Shaping a minibinder against bleomycin resistance protein

Bleomycin resistance protein protects bacteria by sequestering the DNA-cleaving antibiotic bleomycin. Here it is the target for a 94-residue minibinder, whose second and third helices lie across a site made of a loop and neighbouring strands.

The target sequence: MDEYAVPVLPSRDLDETREFYARLGFEPPVPAFDGYLILRRGTVELHFRYAPETDPFTTASSCYLQVRDADALHRTWAAVGVPTEEATGSRLLPPVGTPYRMREFALVDRSGNLLRIGSPRPDDSSKKPGHADDRADSFPFDRDTVEGGETP

The starting binder: GPPISPEEKRAYIREVQETAARVLARGRELLGDDPEGQALIRMFQRSVSNYVRYMRNAPNDEEFRLLLRVARIMLDFFAEQFEELAARKAAERQ

Predicted complex (target, then binder):
């Protein structure tokens, strides 16, 4: 049984989204239809629906991508040069270790979608829950942390 | 994946067209008199026409399978768009 989930995210501008993800190796697998964009990179598939009122700074949409090697993927994407853009908040954040035994980084696109990308930490670098890890002190990426907002 | 006979390809395309006919009928019921709804209906009809053509012209079974999967996604997308737009229009009237 091949059950899996595919993220469907808003895009304020589908051409903008296509160009942003093309730099990261995503390509449409078939010609697009109006209002909807499908992108694939290897086995990762993302869908985008046109949502022109999307505000990049208030977008609540996110997804988690588990990949084979988050550090290697991050190096690949960093080498492409994903710019930090004040106008949209787009950026590529560096990998950190997490309390739940993942190496994880974040990508924010020009529509404000938060992609968390992670892979399991190697066993020899894993620690019991509660052990101090300088890089693992940070909380996982979430909307408030990534966008600088805090609820309390 | 397994080969797809020409008969099977014709049946899949017919299924897409039949589903599209039901989605279109619902869209017209909900939004046939609304200018924004009329534009959405035209976008839907254009997309269906394109994907039927793409499937008929697919160069191999792998491409046909992919186009069929995406055609089904497109049909679901527009069915949802018709319902969402209709709900928004109804809310604006209140």
């Amino acid at each position: 049984m091949d059950e899996y989930a595919v993220p469907v995210l808003p895009s304020r501008d589908l051409d903008e989204t296509r160009e942003f993800y093309a730099r990261l190796g995503f390509e449409p697998p078939v010609p697009a239809f109006d209002g909807y964009l499908i992108l694939r990179r290897g086995t990762v598939e993302l869908h985008f629906r046109y949502a022109p009122e999307t505000d990049p700074f208030t977008t609540a949409s996110s997804c988690y991508l588990q990949v084979r090697d988050a550090d290697a993927l991050h190096r690949t994407w960093a080498a492409v040069g994903v710019p930090t853009e004040e106008a949209t908040g787009s950026r590529l954040l560096p990998p950190v270790g997490t309390p739940y035994r993942m190496r994880e980084f974040a990508l924010v696109d020009r529509s404000g979608n938060l992609l968390r990308i992670g892979s399991p930490r190697p066993d020899d670098s894993s620690k019991k829950p509660g052990h101090a890890d300088d890089r693992a002190d940070s909380f996982p990426f979430d909307r408030d942390t990534v966008e600088g907002g805090e609820t309390p | 994946g397994p080969p797809i006979s020409p008969e099977e390809k014709r049946a899949y395309i017919r299924e897409v067209q039949e589903t599209a006919a039901r989605v279109l009928a619902r869209g017209r019921e909900l939004l046939g008199d609304d200018p924004e709804g009329q534009a959405l209906i035209r976008m839907f009809q254009r997309s269906v026409s394109n994907y039927v053509r793409y499937m008929r012209n697919a160069p191999n079974d792998e491409e046909f399978r992919l186009l069929l999967r995406v055609a089904r996604i497109m049909l679901d997308f527009f069915a949802e768009q018709f319902e969402e737009l209709a709900a928004r229009k109804a809310a604006e009237r209140q």

The target's loop runs from Pro29 to Gly35 and includes Val30, Pro31, Phe33 and the acidic Asp34. Its strands supply Tyr36, Ile38, Arg40, Glu45, His47 and Arg49.

Every structure and binding outcome here is computed, and none is measured. A script chooses each mutation and applies it to the current lead, the best design so far.

1. Binder Ile73, on helix 3, rests against target Tyr36. Would phenylalanine in place of Ile73 help or hurt the predicted interaction? Result: It hurts, badly. The ring keeps Tyr36 and also reaches target Phe33, so the contacts alone don't explain the drop. A rigid ring may fit here less comfortably than a compact, branched side chain.

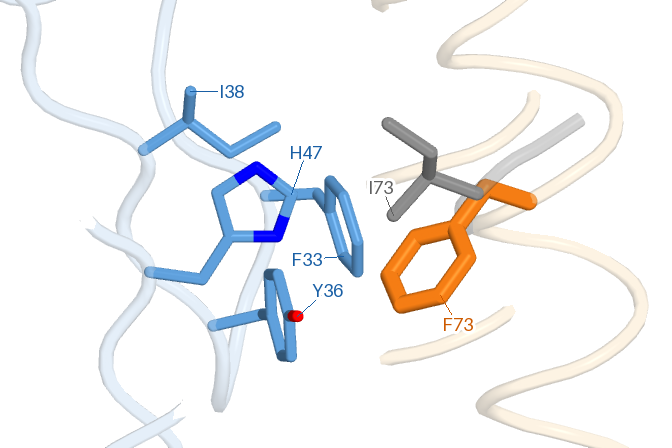
Phenylalanine (orange) in place of binder Ile73 (gray), with target Phe33, Tyr36, Ile38 and His47 in blue. Only one of the repeated predictions is pictured each time, with dashes for its possible hydrogen bonds; the description keeps to bonds found in a majority of the models.

2. Does histidine in place of Ile73, the same neighbour of target Tyr36, undermine what the current lead does well in the model? Result: Yes, severely. Histidine touches Tyr36 and hydrogen-bonds to it, while binder Tyr51 loses contact with target Val30. The new bond probably cannot repay the cost of putting a polar ring in a greasy spot.

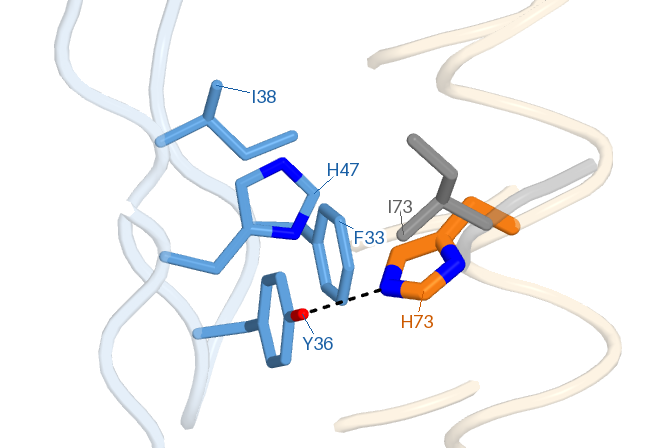
Histidine in place of binder Ile73, with target Phe33, Tyr36, Ile38 and His47.

3. Binder Phe77, a turn further along helix 3, covers target Phe33, Gly35 and Tyr36. Where does leucine in place of Phe77 belong: stronger binder, weaker binder or no change? Result: A much weaker predicted binder. Leucine meets both aromatic residues but misses Gly35, and binder Tyr51 parts from target Val30. A flat ring likely covers the backbone at glycine better.

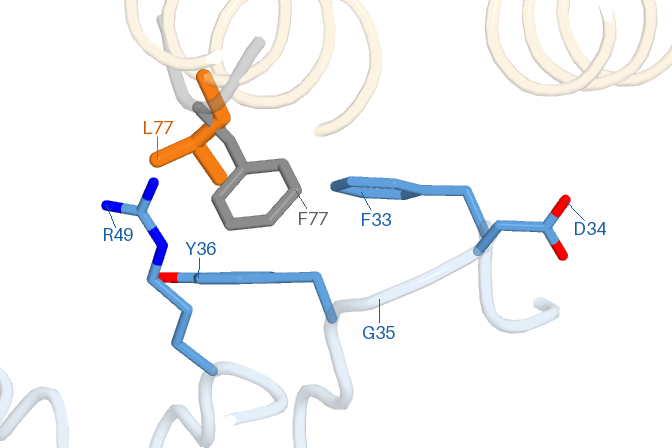
Leucine in place of binder Phe77, with target Phe33, Gly35 and Tyr36.

4. Binder Arg46, on helix 2, forms a salt bridge with target Asp34. Does tyrosine in place of Arg46 reduce the binder's expected hold? Result: Yes, sharply. The variant cannot be placed on the target with confidence, so its contacts are unknown. A bulky, uncharged ring may be a poor neighbour for this acidic part of the loop.

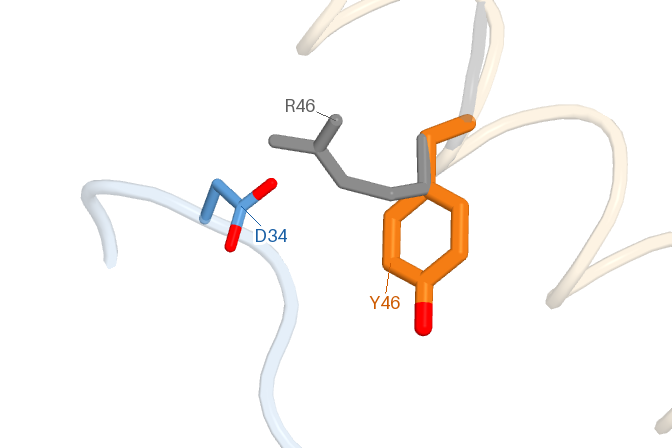
Tyrosine in place of binder Arg46, overlaid on the earlier design's pose, with target Asp34.

5. Back on helix 3, binder Phe77 spans target Phe33, Gly35 and Tyr36. Is modelled complex formation favoured or disfavoured by methionine in place of Phe77? Result: Strongly disfavoured. Like leucine, methionine retains Phe33 and Tyr36 but gives up Gly35. Together, the two variants suggest that being hydrophobic is not enough here, and that the ring's breadth matters.

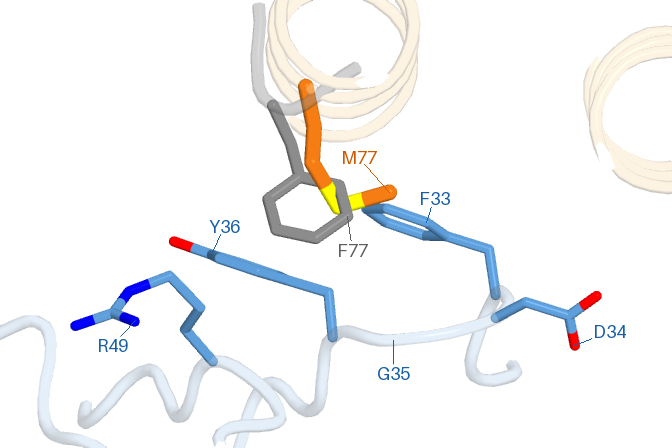
Methionine in place of binder Phe77, with target Phe33, Gly35 and Tyr36.

6. Is predicted binding lost with lysine in place of Arg46, the binder's salt-bridge partner for target Asp34? Result: No, it improves, and this variant replaces the starting design as the current lead. Lysine keeps the positive charge but makes no consistent contact with the target, and binder Tyr51 loses target Val30. These contacts don't account for the gain.

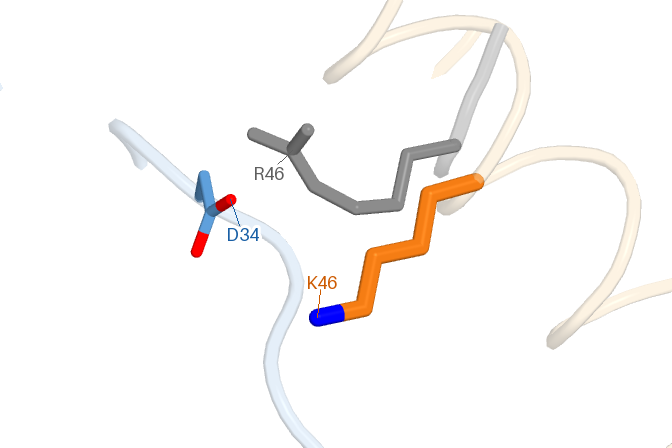
Lysine in place of binder Arg46, with target Asp34.

7. Binder Ser47, next along helix 2, only grazes target Phe33 and Asp34. Would tryptophan in place of Ser47 help or hurt the computed interaction? Result: It hurts a great deal. No reliable arrangement of the complex emerges. Plausibly, the gap between helix and loop is too small for so large a side chain.

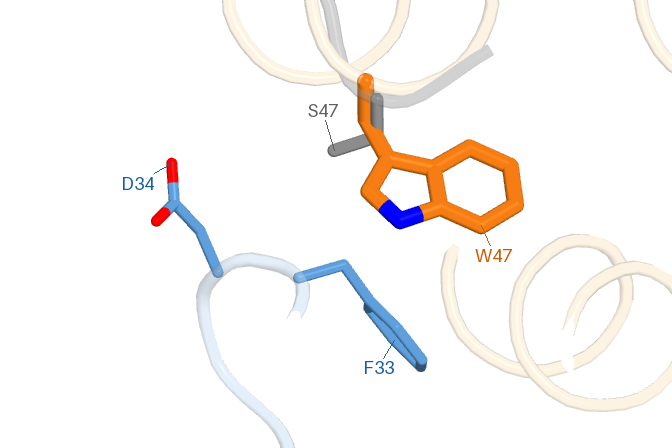
Tryptophan in place of binder Ser47, overlaid on the earlier design's pose, with target Phe33 and Asp34.

8. Binder Met74, on helix 3, leans against target Phe33. Does glutamine in place of Met74 undermine the current lead's predicted binding? Result: Yes, heavily. The binder's position on the target becomes uncertain. Glutamine is close to methionine in size, so the likely trouble is its polar amide, which is costly to bury among the hydrophobic groups around Phe33.

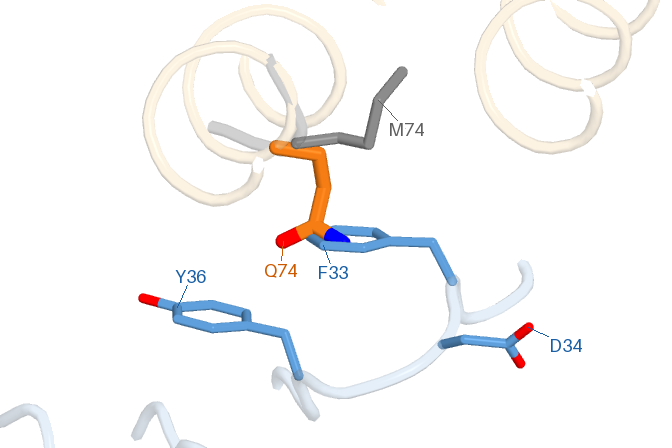
Glutamine in place of binder Met74, overlaid on the earlier design's pose, with target Phe33, Asp34 and Tyr36.

9. Binder Tyr51, on helix 2, hydrogen-bonds to the backbone of target Pro31 and sits against target Phe33. Does valine in place of Tyr51 make a stronger binder, a weaker one or no change? Result: A far weaker one, by prediction. The model offers no trustworthy placement. Valine has neither the hydroxyl for that bond nor the ring's reach, so it probably fails at both jobs.

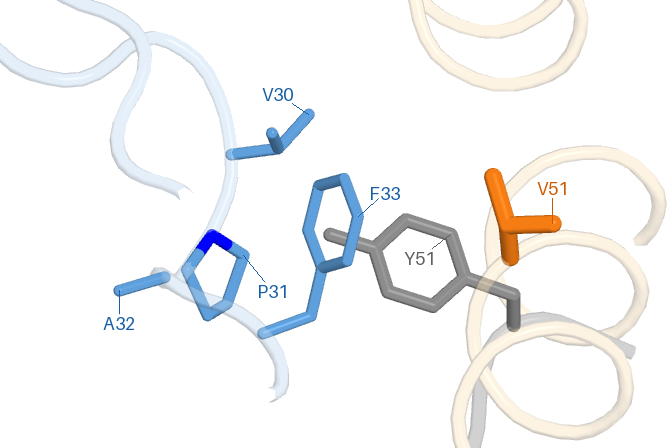
Valine in place of binder Tyr51, with target Val30, Pro31, Ala32 and Phe33.

10. Binder Tyr54, also on helix 2, lies against target Pro31. Does valine in place of Tyr54 loosen the modelled hold? Result: Yes, the hold is reduced. Valine still touches Pro31, and binder Tyr51 now nestles against it too, but binder Val70 loses target Phe33. Aromatic rings pair well with proline, and a smaller substitute may let the interface shift.

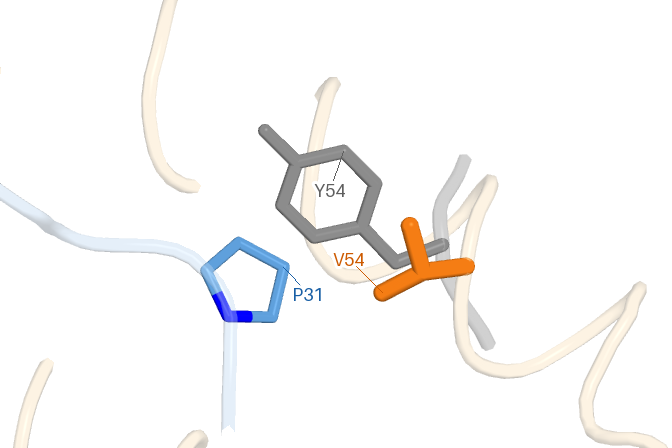
Valine in place of binder Tyr54, with target Pro31.

11. Binder Leu66, on helix 3, contacts target Pro29 and Val30. Is predicted complex formation favoured or disfavoured by phenylalanine in place of Leu66? Result: Disfavoured, by a wide margin. The ring keeps Pro29 but trades Val30 for target Arg40, which gains a salt bridge with binder Glu63 and is no longer close to the like-charged binder Arg69. Target Val30 picks up binder Tyr51 and Tyr54 while losing binder Leu67, and Tyr51 gives up its hydrogen bond to the target's Pro31 backbone. The larger residue seems to disturb the fit along the loop more than the better charge pairing can offset.

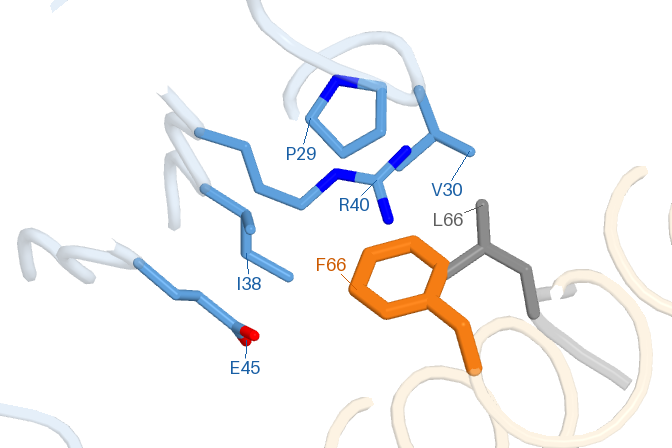
Phenylalanine in place of binder Leu66, with target Pro29, Val30 and Arg40.

12. Is computed binding lost with asparagine in place of Ser47, which just brushes target Phe33 and Asp34? Result: No, it strengthens, and the current lead now carries both Lys46 and Asn47. Asparagine settles against both target residues and hydrogen-bonds to the backbone and side chain of Asp34. Binder Lys46 also gains a salt bridge to Asp34. A modest amide appears to fill the gap and supply polar partners without tryptophan's bulk.

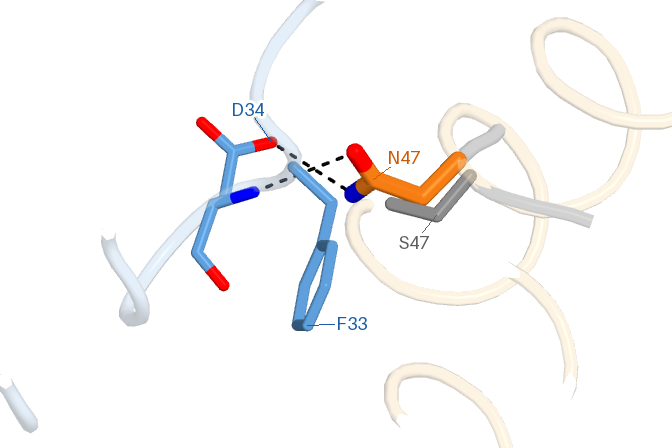
Asparagine in place of binder Ser47, with target Phe33 and Asp34.

13. In the current lead, binder Ile73 touches both target Phe33 and Tyr36. In this setting, would phenylalanine in place of Ile73 help or hurt the predicted interaction? Result: It hurts. The ring keeps both neighbours, but salt bridges disappear between binder Arg69 and target Glu45, and between binder Glu84 and target Arg49. The extra bulk may nudge helix 3 out of position along the strands.

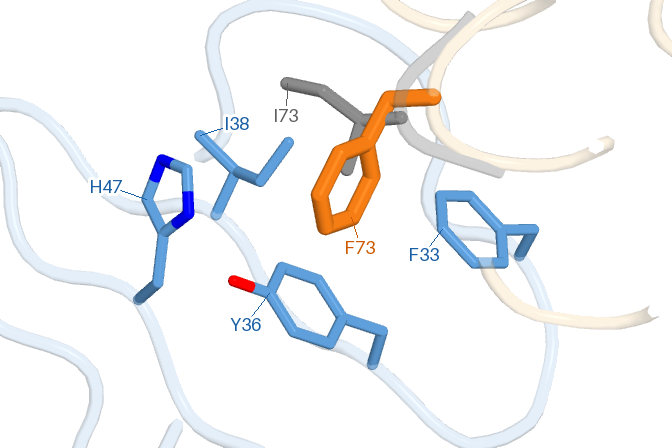
Phenylalanine in place of binder Ile73, with target Phe33, Tyr36, Ile38 and His47.

14. Binder Glu63, on helix 3, makes only glancing contact with target Pro29 and Val30. Does glutamine in place of Glu63 undermine the modelled interaction? Result: No, it roughly keeps pace, and the current lead keeps Glu63. Glutamine merely skims Pro29. This position probably lies too near the rim for its charge to matter much.

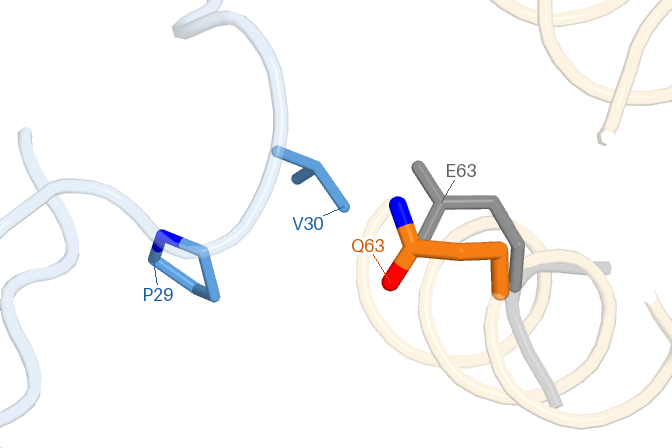
Glutamine in place of binder Glu63, with target Pro29 and Val30.

15. How does alanine in place of Ile73, beside target Phe33 and Tyr36, sort out: stronger binder, weaker binder or no change? Result: A weaker predicted binder. Alanine scarcely reaches Phe33 and loses Tyr36, and the salt bridge from binder Glu84 to target Arg49 goes too. Where rings seem ill-shaped for this spot, a methyl group is likely too small to fill it.

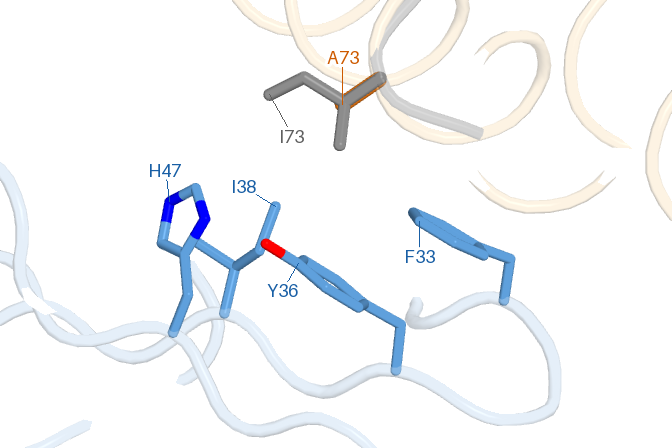
Alanine in place of binder Ile73, with target Phe33, Tyr36, Ile38 and His47.

16. Does leucine in place of Glu63, at the fringe of target Pro29 and Val30, reduce the binder's expected hold? Result: No, the hold is about the same, and the mutation is not carried forward. Leucine touches those residues only faintly, presumably sitting too far away for its greasiness to pay off.

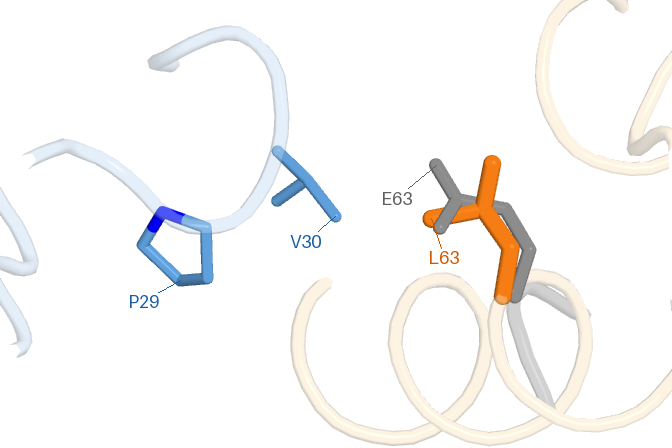
Leucine in place of binder Glu63, with target Pro29 and Val30.

The best design overall is variant 12, with lysine in place of Arg46 and asparagine in place of Ser47. It is predicted to bind far better than the starting design, and its interface is modelled with confidence.

Its sequence: GPPISPEEKRAYIREVQETAARVLARGRELLGDDPEGQALIRMFQKNVSNYVRYMRNAPNDEEFRLLLRVARIMLDFFAEQFEELAARKAAERQ

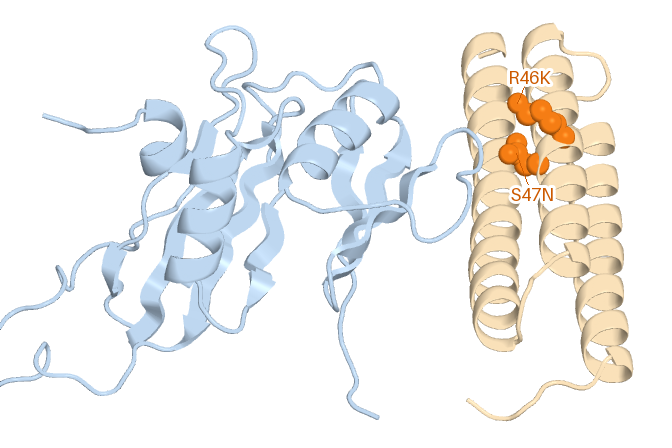
The final complex, with the target in pale blue, the binder in pale orange, and binder Lys46 and Asn47 as orange spheres.

So what does this target want? The predictions favour a close hydrophobic fit around target Phe33 and Tyr36, built from binder Val70, Ile73, Met74 and Phe77. They prefer a medium, branched side chain at 73, a nonpolar one at 74 and an aromatic ring at 77. Along target Pro29 to Pro31, they favour binder Leu66, the ring of Tyr54, and Tyr51 with its hydrogen bond to the backbone. Beside target Asp34, they favour lysine at binder position 46 and a small, hydrogen-bonding amide at 47.

Binder Met43 and Leu67 add further packing, and Arg69 and Glu84 form salt bridges to the strands, though these positions, like Val70, are not tested directly. Binder position 63 tolerates both substitutes tried. The predictions argue against rings at binder positions 46, 47, 66 and 73, against shrinking 51, 54 or 73, against a polar residue at 74, and against giving up the ring at 77.